Fitting a nanobody to a perch-family ribonuclease

A surface that mixes charged side chains with oily ones poses an awkward problem. Covering the oily parts is favorable, but burying a charge costs energy unless a polar partner replaces the surrounding water. The target here, a ribonuclease A-domain protein from Percidae (the perch family), offered such a mixture, mostly on helices and loops.

The target sequence, possibly one domain of the protein: MKISIFAGVLLISLCQQSSGFFGLFEDADKKFATKYIMASNQCTQVMIDRGFAVVDKHTCKPEKTFVKATVDEARAVCAGRGSGVSKENFKLVECKLDPAHNKPPNCEYTVEEVEKKILVTCDRDKKPTEFQIQE

The starting nanobody: EVQLVESGGGVVQPGGSLRLSCAASGFYFNVYFMSWVRQAPGKGPEWVSAISPNGGNTYYADSVKGRFTISRDNSKNTLYLQMNSLRPEDTALYYCAKDGGDTIGELAEISSQGTLVTVSS

Co-folded model of the target and the binder:
């Protein structure tokens, strides 16, 4: 746990405890789904609704990539061999900040669909925790 | 500058109720997850509850599920926690927290003060 004091505001790291430390996400699957899974191609709405779009009062997040998959499909990568590169390509959505609408709180994003393998990080229970695009 | 000001704490008997408020300023309140975090004497911080930017999704720690209700009023930049059926183990300093962005569920900004809830007979 890390605590940083900044202008009378404390920053608390909640990532130091087990997967149950963030009861916000009842388990790792729900956290992974919220952070990385997208059902639609609506980049602007997803980026805003999940709290990713506005980094601070001056900065929109420049980009974020989501996978169009179910949690079960992502978990299947973990079940086969734990952390590693997926055997199959996944549909990915790259949400990139639109330079014409890049001022908080009005962050808007363009949609680019790609298909690539993913590198999935799995926990000891073989649940996905992170992913990266495999170049 | 981010400012979060909690209020509504106090001393209450077991089984009682309290409603906490958090007035937020210095950031775009309606685009962040907001959370309640508590710290009991001699213990580390414990996440209590969270609410999505538009208020459509709410989340609770198992220890408070069914007893506490989180809500927000984005027109007033205010976060709330309704605490019912309070127990002695709910005694803690309660902080509201700004959550989300790159560190969603991992790092939260809290105020330095919080509001004290004491549950005792």
């Amino acid at each position: 746990m890390k605590i940083s004091i900044f202008a009378g505001v404390l920053l608390i790291s909640l990532c130091q405890q087990s997967s149950g430390f963030f009861g916000l996400f009842e388990d790792a699957d729900k956290k992974f789904a919220t952070k990385y899974i997208m059902a639609s191609n609506q980049c602007t709405q997803v980026m805003i609704d999940r709290g990713f779009a506005v980094v601070d009062k001056h900065t929109c997040k420049p980009e974020k990539t989501f996978v169009k998959a179910t949690v079960d499909e992502a978990r299947a990568v973990c079940a086969g061999r734990g952390s590693g590169v997926s055997k199959e390509n996944f549909k990915l959505v790259e949400c990139k900040l639109d330079p014409a609408h890049n001022k908080p709180p009005n962050c808007e994003y363009t949609v680019e669909e790609v298909e690539k393998k993913i590198l999935v990080t799995c926990d000891r229970d073989k649940k996905p925790t992170e992913f990266q695009i495999q170049e | 500058e981010v400012q979060l000001v909690e209020s509504g704490g106090g001393v209450v008997q077991p089984g009682g109720s309290l409603r906490l408020s958090c007035a937020a300023s210095g950031f775009y309140f309606n685009v962040y997850f907001m959370s309640w975090v508590r710290q009991a004497p001699g213990k580390g911080p414990e996440w209590v509850s969270a609410i999505s930017p538009n208020g459509g999704n709410t989340y609770y720690a198992d220890s408070v599920k069914g007893r506490f209700t989180i809500s927000r009023d984005n027109s007033k930049n205010t976060l709330y926690l309704q605490m019912n059926s309070l127990r002695p183990e709910d005694t803690a300093l309660y902080y509201c927290a700004k959550d989300g962005g790159d560190t969603i569920g991992e790092l939260a900004e809290i105020s330095s003060q919080g509001t004290l809830v004491t549950v005792s007979s």

Every verdict on binding came from a prediction, and the structures too were computed rather than measured. Numbering runs sequentially along each chain, not by an antibody scheme. Each design made one edit to the baseline, the best design up to that point, and CDR1 to CDR3 are the nanobody's recognition loops.

1. I104G, in CDR3, came out behind in the prediction. The isoleucine had rested against target F52, and with glycine the complex could not be modelled confidently. Removing the side chain probably cost a hydrophobic contact and loosened the loop.

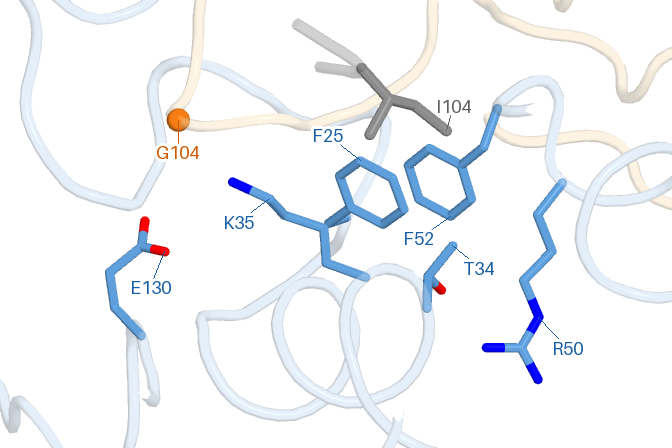
I104G laid onto the baseline pose near target F25 and F52, with the old side chain gray, the new one orange and target residues blue. Dashes in these pictures mark polar contacts in a single prediction; only those that persist from model to model count as bonds in the text.

2. G101Y also finished behind. This CDR3 glycine had only grazed target G51 and F52, and the tyrosine variant had no reliable placement. A ring may have been too large for so close an approach, or the loop may have needed glycine's flexibility.

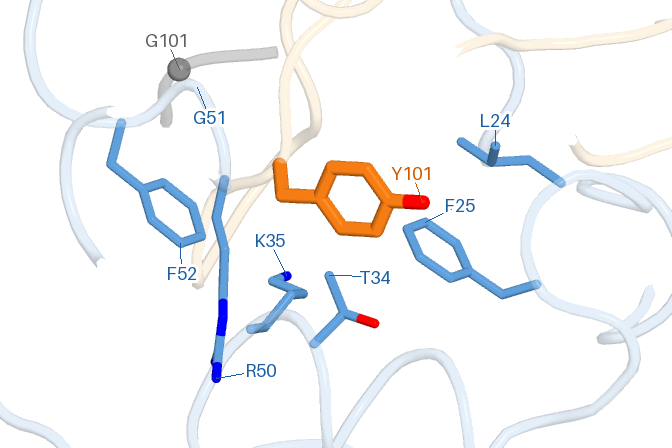
G101Y laid onto the baseline pose beside target R50, G51 and F52.

3. With E106G, the design fell far behind. The CDR3 glutamate had formed salt bridges with target K31 and K35 and leaned on F22. Glycine offered those lysines no countercharge, a likely reason why no convincing pose emerged.

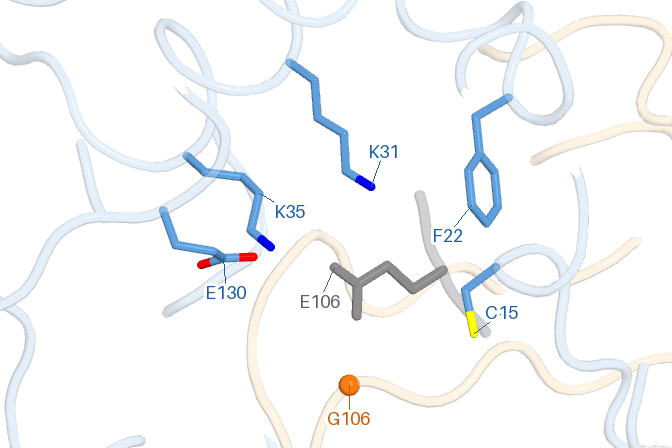
E106G laid onto the baseline pose, with target F22, K31 and K35.

4. The prediction put P53R, in CDR2, far behind. Proline had sat against target D49. Arginine might seem a natural partner for that acid, but the binder's placement became uncertain, suggesting that proline's compact, rigid shape mattered more than a possible charge pair.

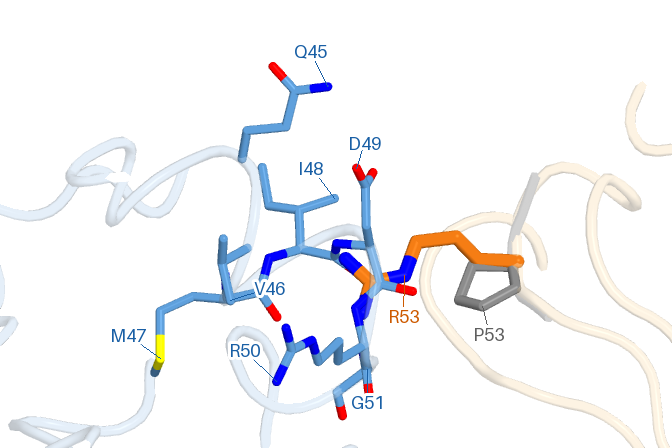
P53R laid onto the baseline pose near target D49 and R50.

5. G105Y trailed the baseline. This CDR3 glycine had brushed target F22 and F25, plausible partners for an aromatic ring, yet tyrosine gave no dependable pose. The loop perhaps lacked room for it.

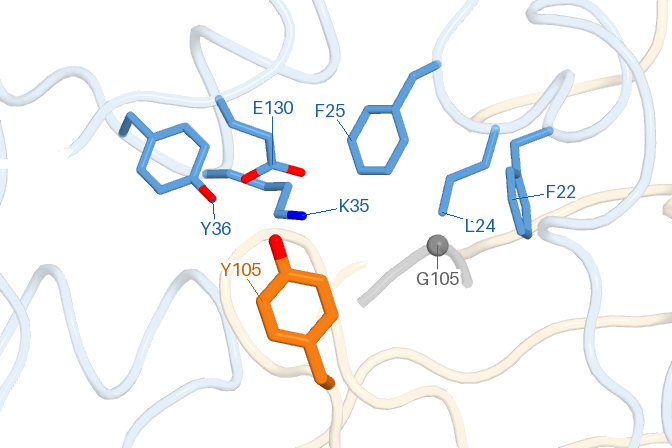
G105Y laid onto the baseline pose beside target F22 and F25.

6. F33L, at the end of CDR1, came out behind. Phenylalanine had lain against target R50, while leucine left the docking unresolved. An aromatic face can interact favorably with arginine's flat, charged tip, which may explain why hydrophobicity alone was not enough.

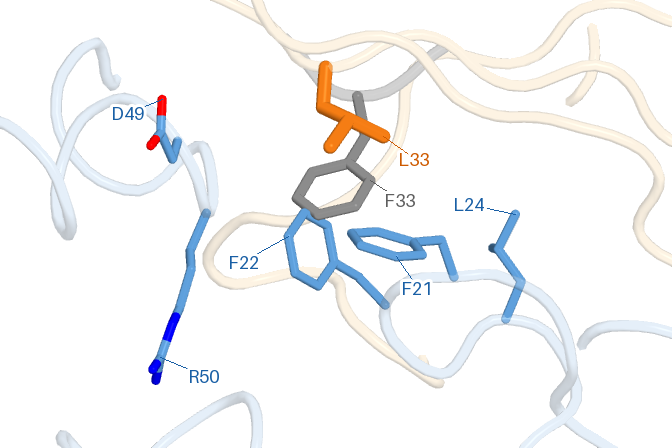
F33L with target D49 and R50.

7. I110F landed behind in the prediction. At the base of CDR3, isoleucine had touched target I12. The variant could not be placed with confidence, possibly because a broad ring fitted less well than a compact, branched chain.

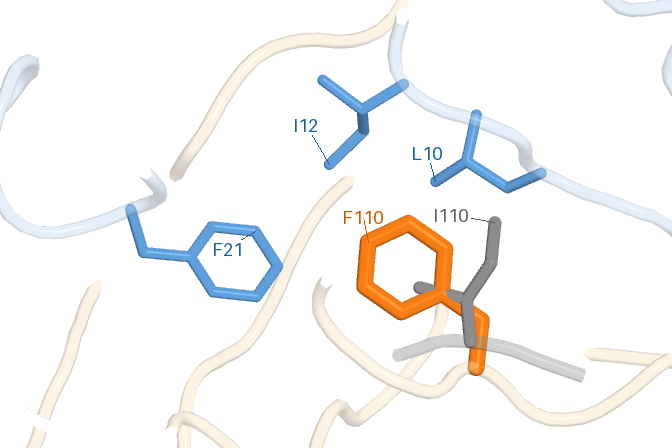
I110F near target L10, I12 and F21.

8. Y28T, in CDR1, put the design behind. Tyrosine had spanned target K57, P104 and P105, and the threonine model was too uncertain to assign contacts. Aromatic rings stack well on prolines, and threonine was probably too short to do the same job.

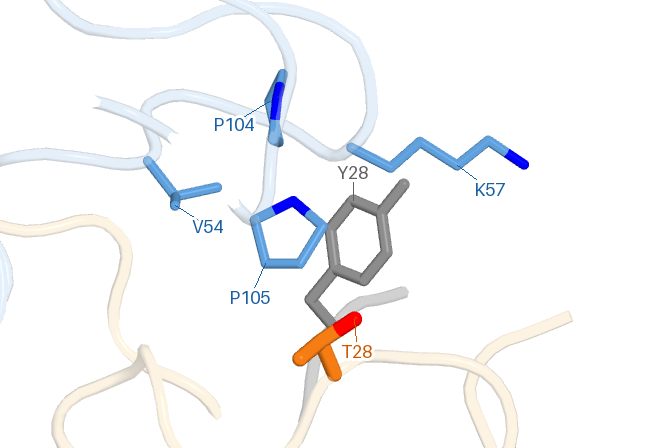
Y28T beside target K57, P104 and P105.

9. Y28L ended far behind. No trustworthy pose replaced the one with tyrosine against target K57, P104 and P105. Both substitutions pointed to a preference for the ring, although the contacts did not explain why leucine fared worse than threonine.

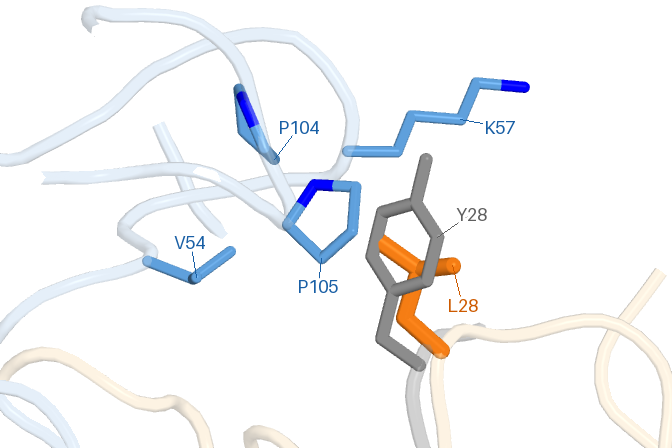
Y28L with target V54, K57, P104 and P105.

10. L107E came out ahead in the prediction and became the baseline. The CDR3 leucine had scarcely reached target L11, whereas glutamate lay against target S13 and hydrogen-bonded to it. Binder W47 also picked up target L14. Trading an underused oily side chain for a polar contact plausibly helped in this pose.

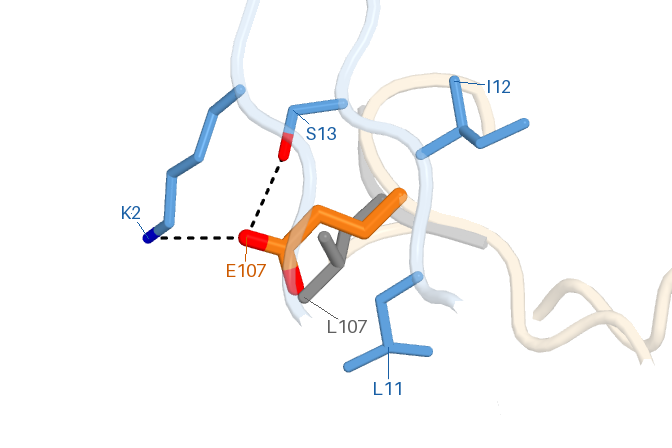
L107E near target L11, I12 and S13.

11. Y59V dropped far behind the new baseline. Just past CDR2, the tyrosine had by then settled against target L24, and valine yielded no credible pose. The smaller side chain presumably could not cover the same surface.

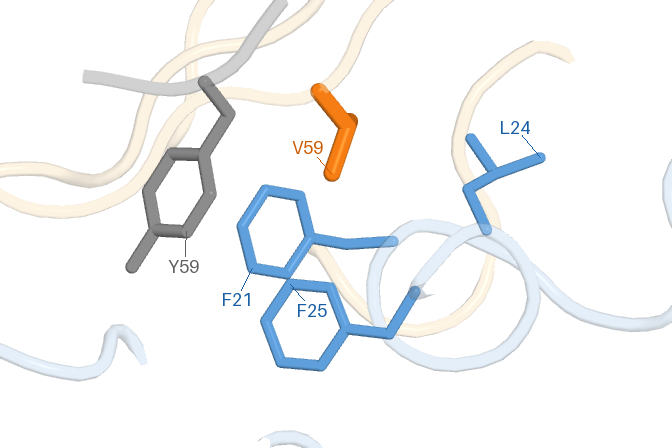
Y59V beside target F21, L24 and F25.

12. V31F moved ahead and was carried forward. In CDR1, valine had contacted only target V54, while phenylalanine kept that contact and reached target I48 and P105. Filling out this hydrophobic patch apparently outweighed the loss of the contact between binder W47 and target L14.

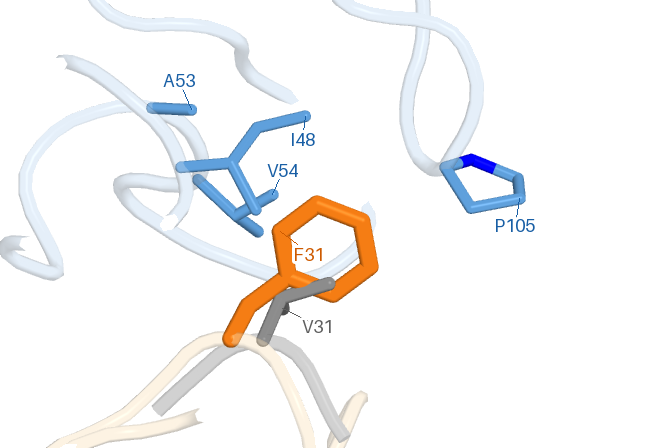
V31F among target I48, V54 and P105.

13. D102L came out far behind. The CDR3 aspartate had made a salt bridge with target K61. In a shifted pose, leucine instead met target F25, T34, R50 and F52. Meanwhile binder E106 lost its salt bridge to target K31, and binder P45 and I104 parted from target M1 and F25, respectively. The new packing seemed a poor exchange for the charge pairs.

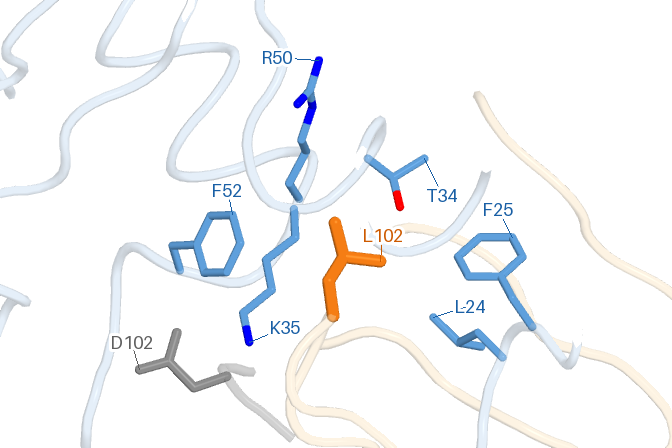
D102L with the old binder laid onto the new pose, near target F25, T34, R50 and F52.

14. The prediction placed N57I ahead, and the edit joined the baseline. This CDR2 asparagine had had no consistent partner, and isoleucine only skimmed target K30, T34 and R50. The pose moved, however: binder P53 reached target G51, binder N54 met target D49, and the backbone of binder T58 hydrogen-bonded to target K30. Binder P45 and I110 let go of target M1 and L10. The benefit may have come more from reseating CDR2 than from isoleucine's own contacts.

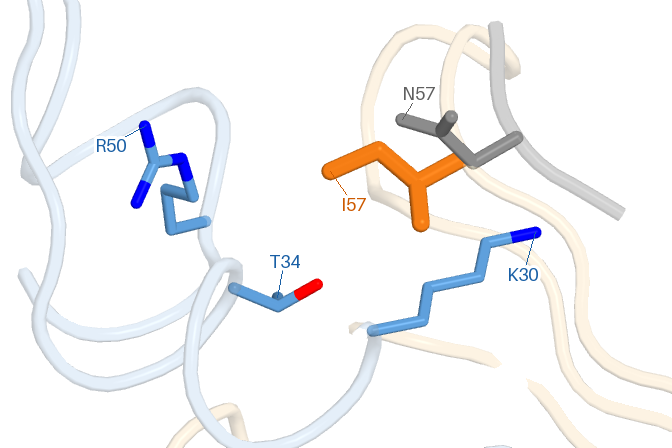
N57I beside target K30, T34 and R50.

15. G105D fell behind. Where glycine had lightly touched target F25, aspartate formed salt bridges with target K31 and K35 but also sat near the like charge of target E130. The pose shifted, breaking backbone hydrogen bonds from binder G101 to target G51 and from binder I104 to target K31, along with binder E106's salt bridge to that lysine. The added acid appeared to compete with an existing network.

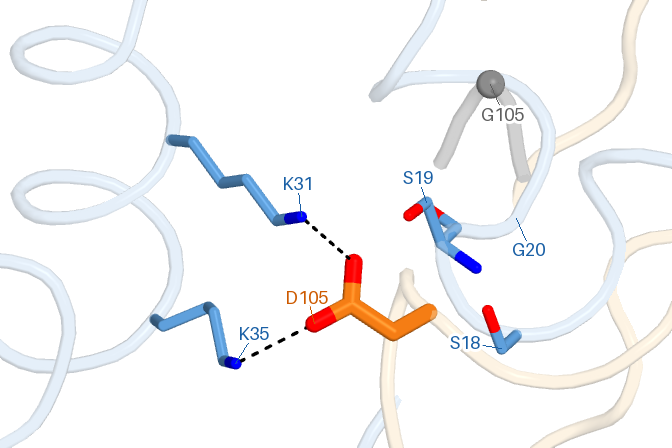
G105D with the old binder laid onto the new pose, near target K31 and K35.

16. N54H finished about level and was not kept. Like asparagine, histidine at this CDR2 position rested on target D49, and it added a hydrogen bond to it. As the pose adjusted, binder W47 gained target L24 and the backbone of binder D102 bonded to target K35. The extra contacts brought no clear predicted advantage.

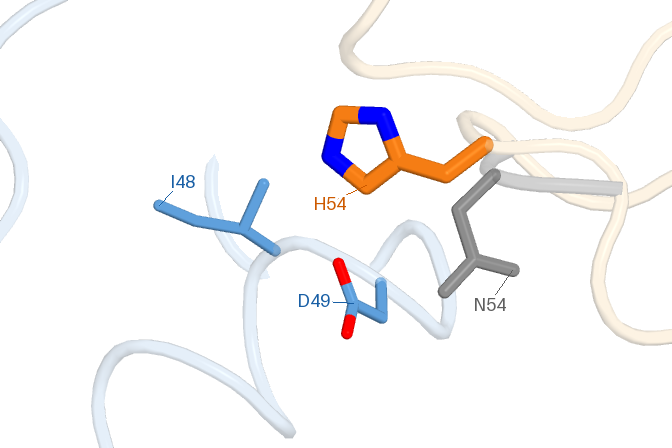
N54H beside target I48 and D49.

17. Y59W roughly tied with the baseline, so tyrosine stayed. By now tyrosine lay against target F25, K30 and K31, with hydrogen bonds to target T34 and the K30 backbone. Tryptophan kept the packing and added target L24 but gave up those bonds. In the altered pose, binder F33 gained target G51 and binder W47 gained target L24, while binder I104 lost its backbone bond to target K31. Broader packing may have offset the polar losses.

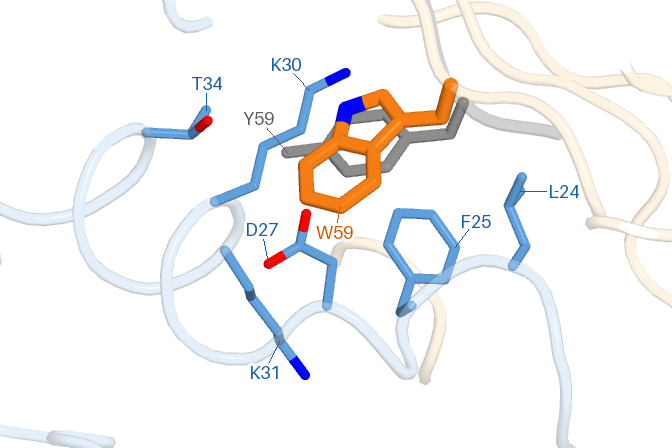
Y59W among target L24, F25, K30, K31 and T34.

18. E107L, which restored the original leucine, came out about even, and the baseline kept glutamate. That glutamate no longer had a stable target contact, and leucine only grazed target I12. Its earlier advantage probably depended on a pose that later edits had changed.

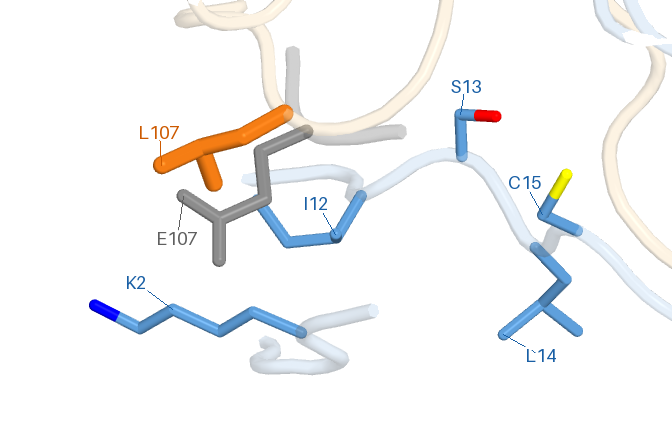
E107L near target I12, S13 and L14.

The best design was V31F/N57I/L107E, which came out far ahead of the start in the prediction and had a confidently modelled interface.

Its sequence: EVQLVESGGGVVQPGGSLRLSCAASGFYFNFYFMSWVRQAPGKGPEWVSAISPNGGITYYADSVKGRFTISRDNSKNTLYLQMNSLRPEDTALYYCAKDGGDTIGEEAEISSQGTLVTVSS

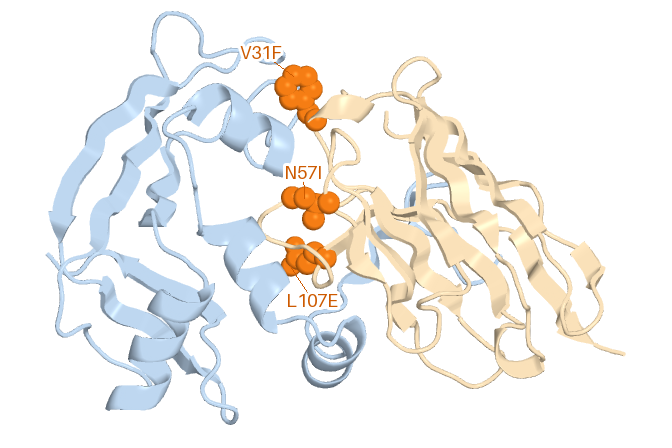
The final complex, with the target pale blue, the binder pale orange and the V31F/N57I/L107E side chains as orange spheres.

Against this target, the predictions favored an aromatic CDR1. Binder Y28 and F31 covered the patch formed by target I48, V54, P104 and P105, binder Y32 hydrogen-bonded to the backbone of target V54 and V55, and binder F33 lay on target T34 and R50. Around CDR2, they favored proline at 53, isoleucine at 57 and a large aromatic at 59, either tyrosine or tryptophan, against target F25, K30 and K31.

In CDR3, they favored precisely placed acids, with binder D102 paired to target K61 and K64 and binder E106 to target K31, supported by isoleucine at 104 and glycines at 101 and 105. Binder positions 54 and 107 tolerated the alternatives tried in the final design. The changes to avoid, by these predictions, were shrinking the interface aromatics, adding bulk at 53, 101, 105 or 110, stripping away I104 or either paired acid, and crowding in another acid at 105.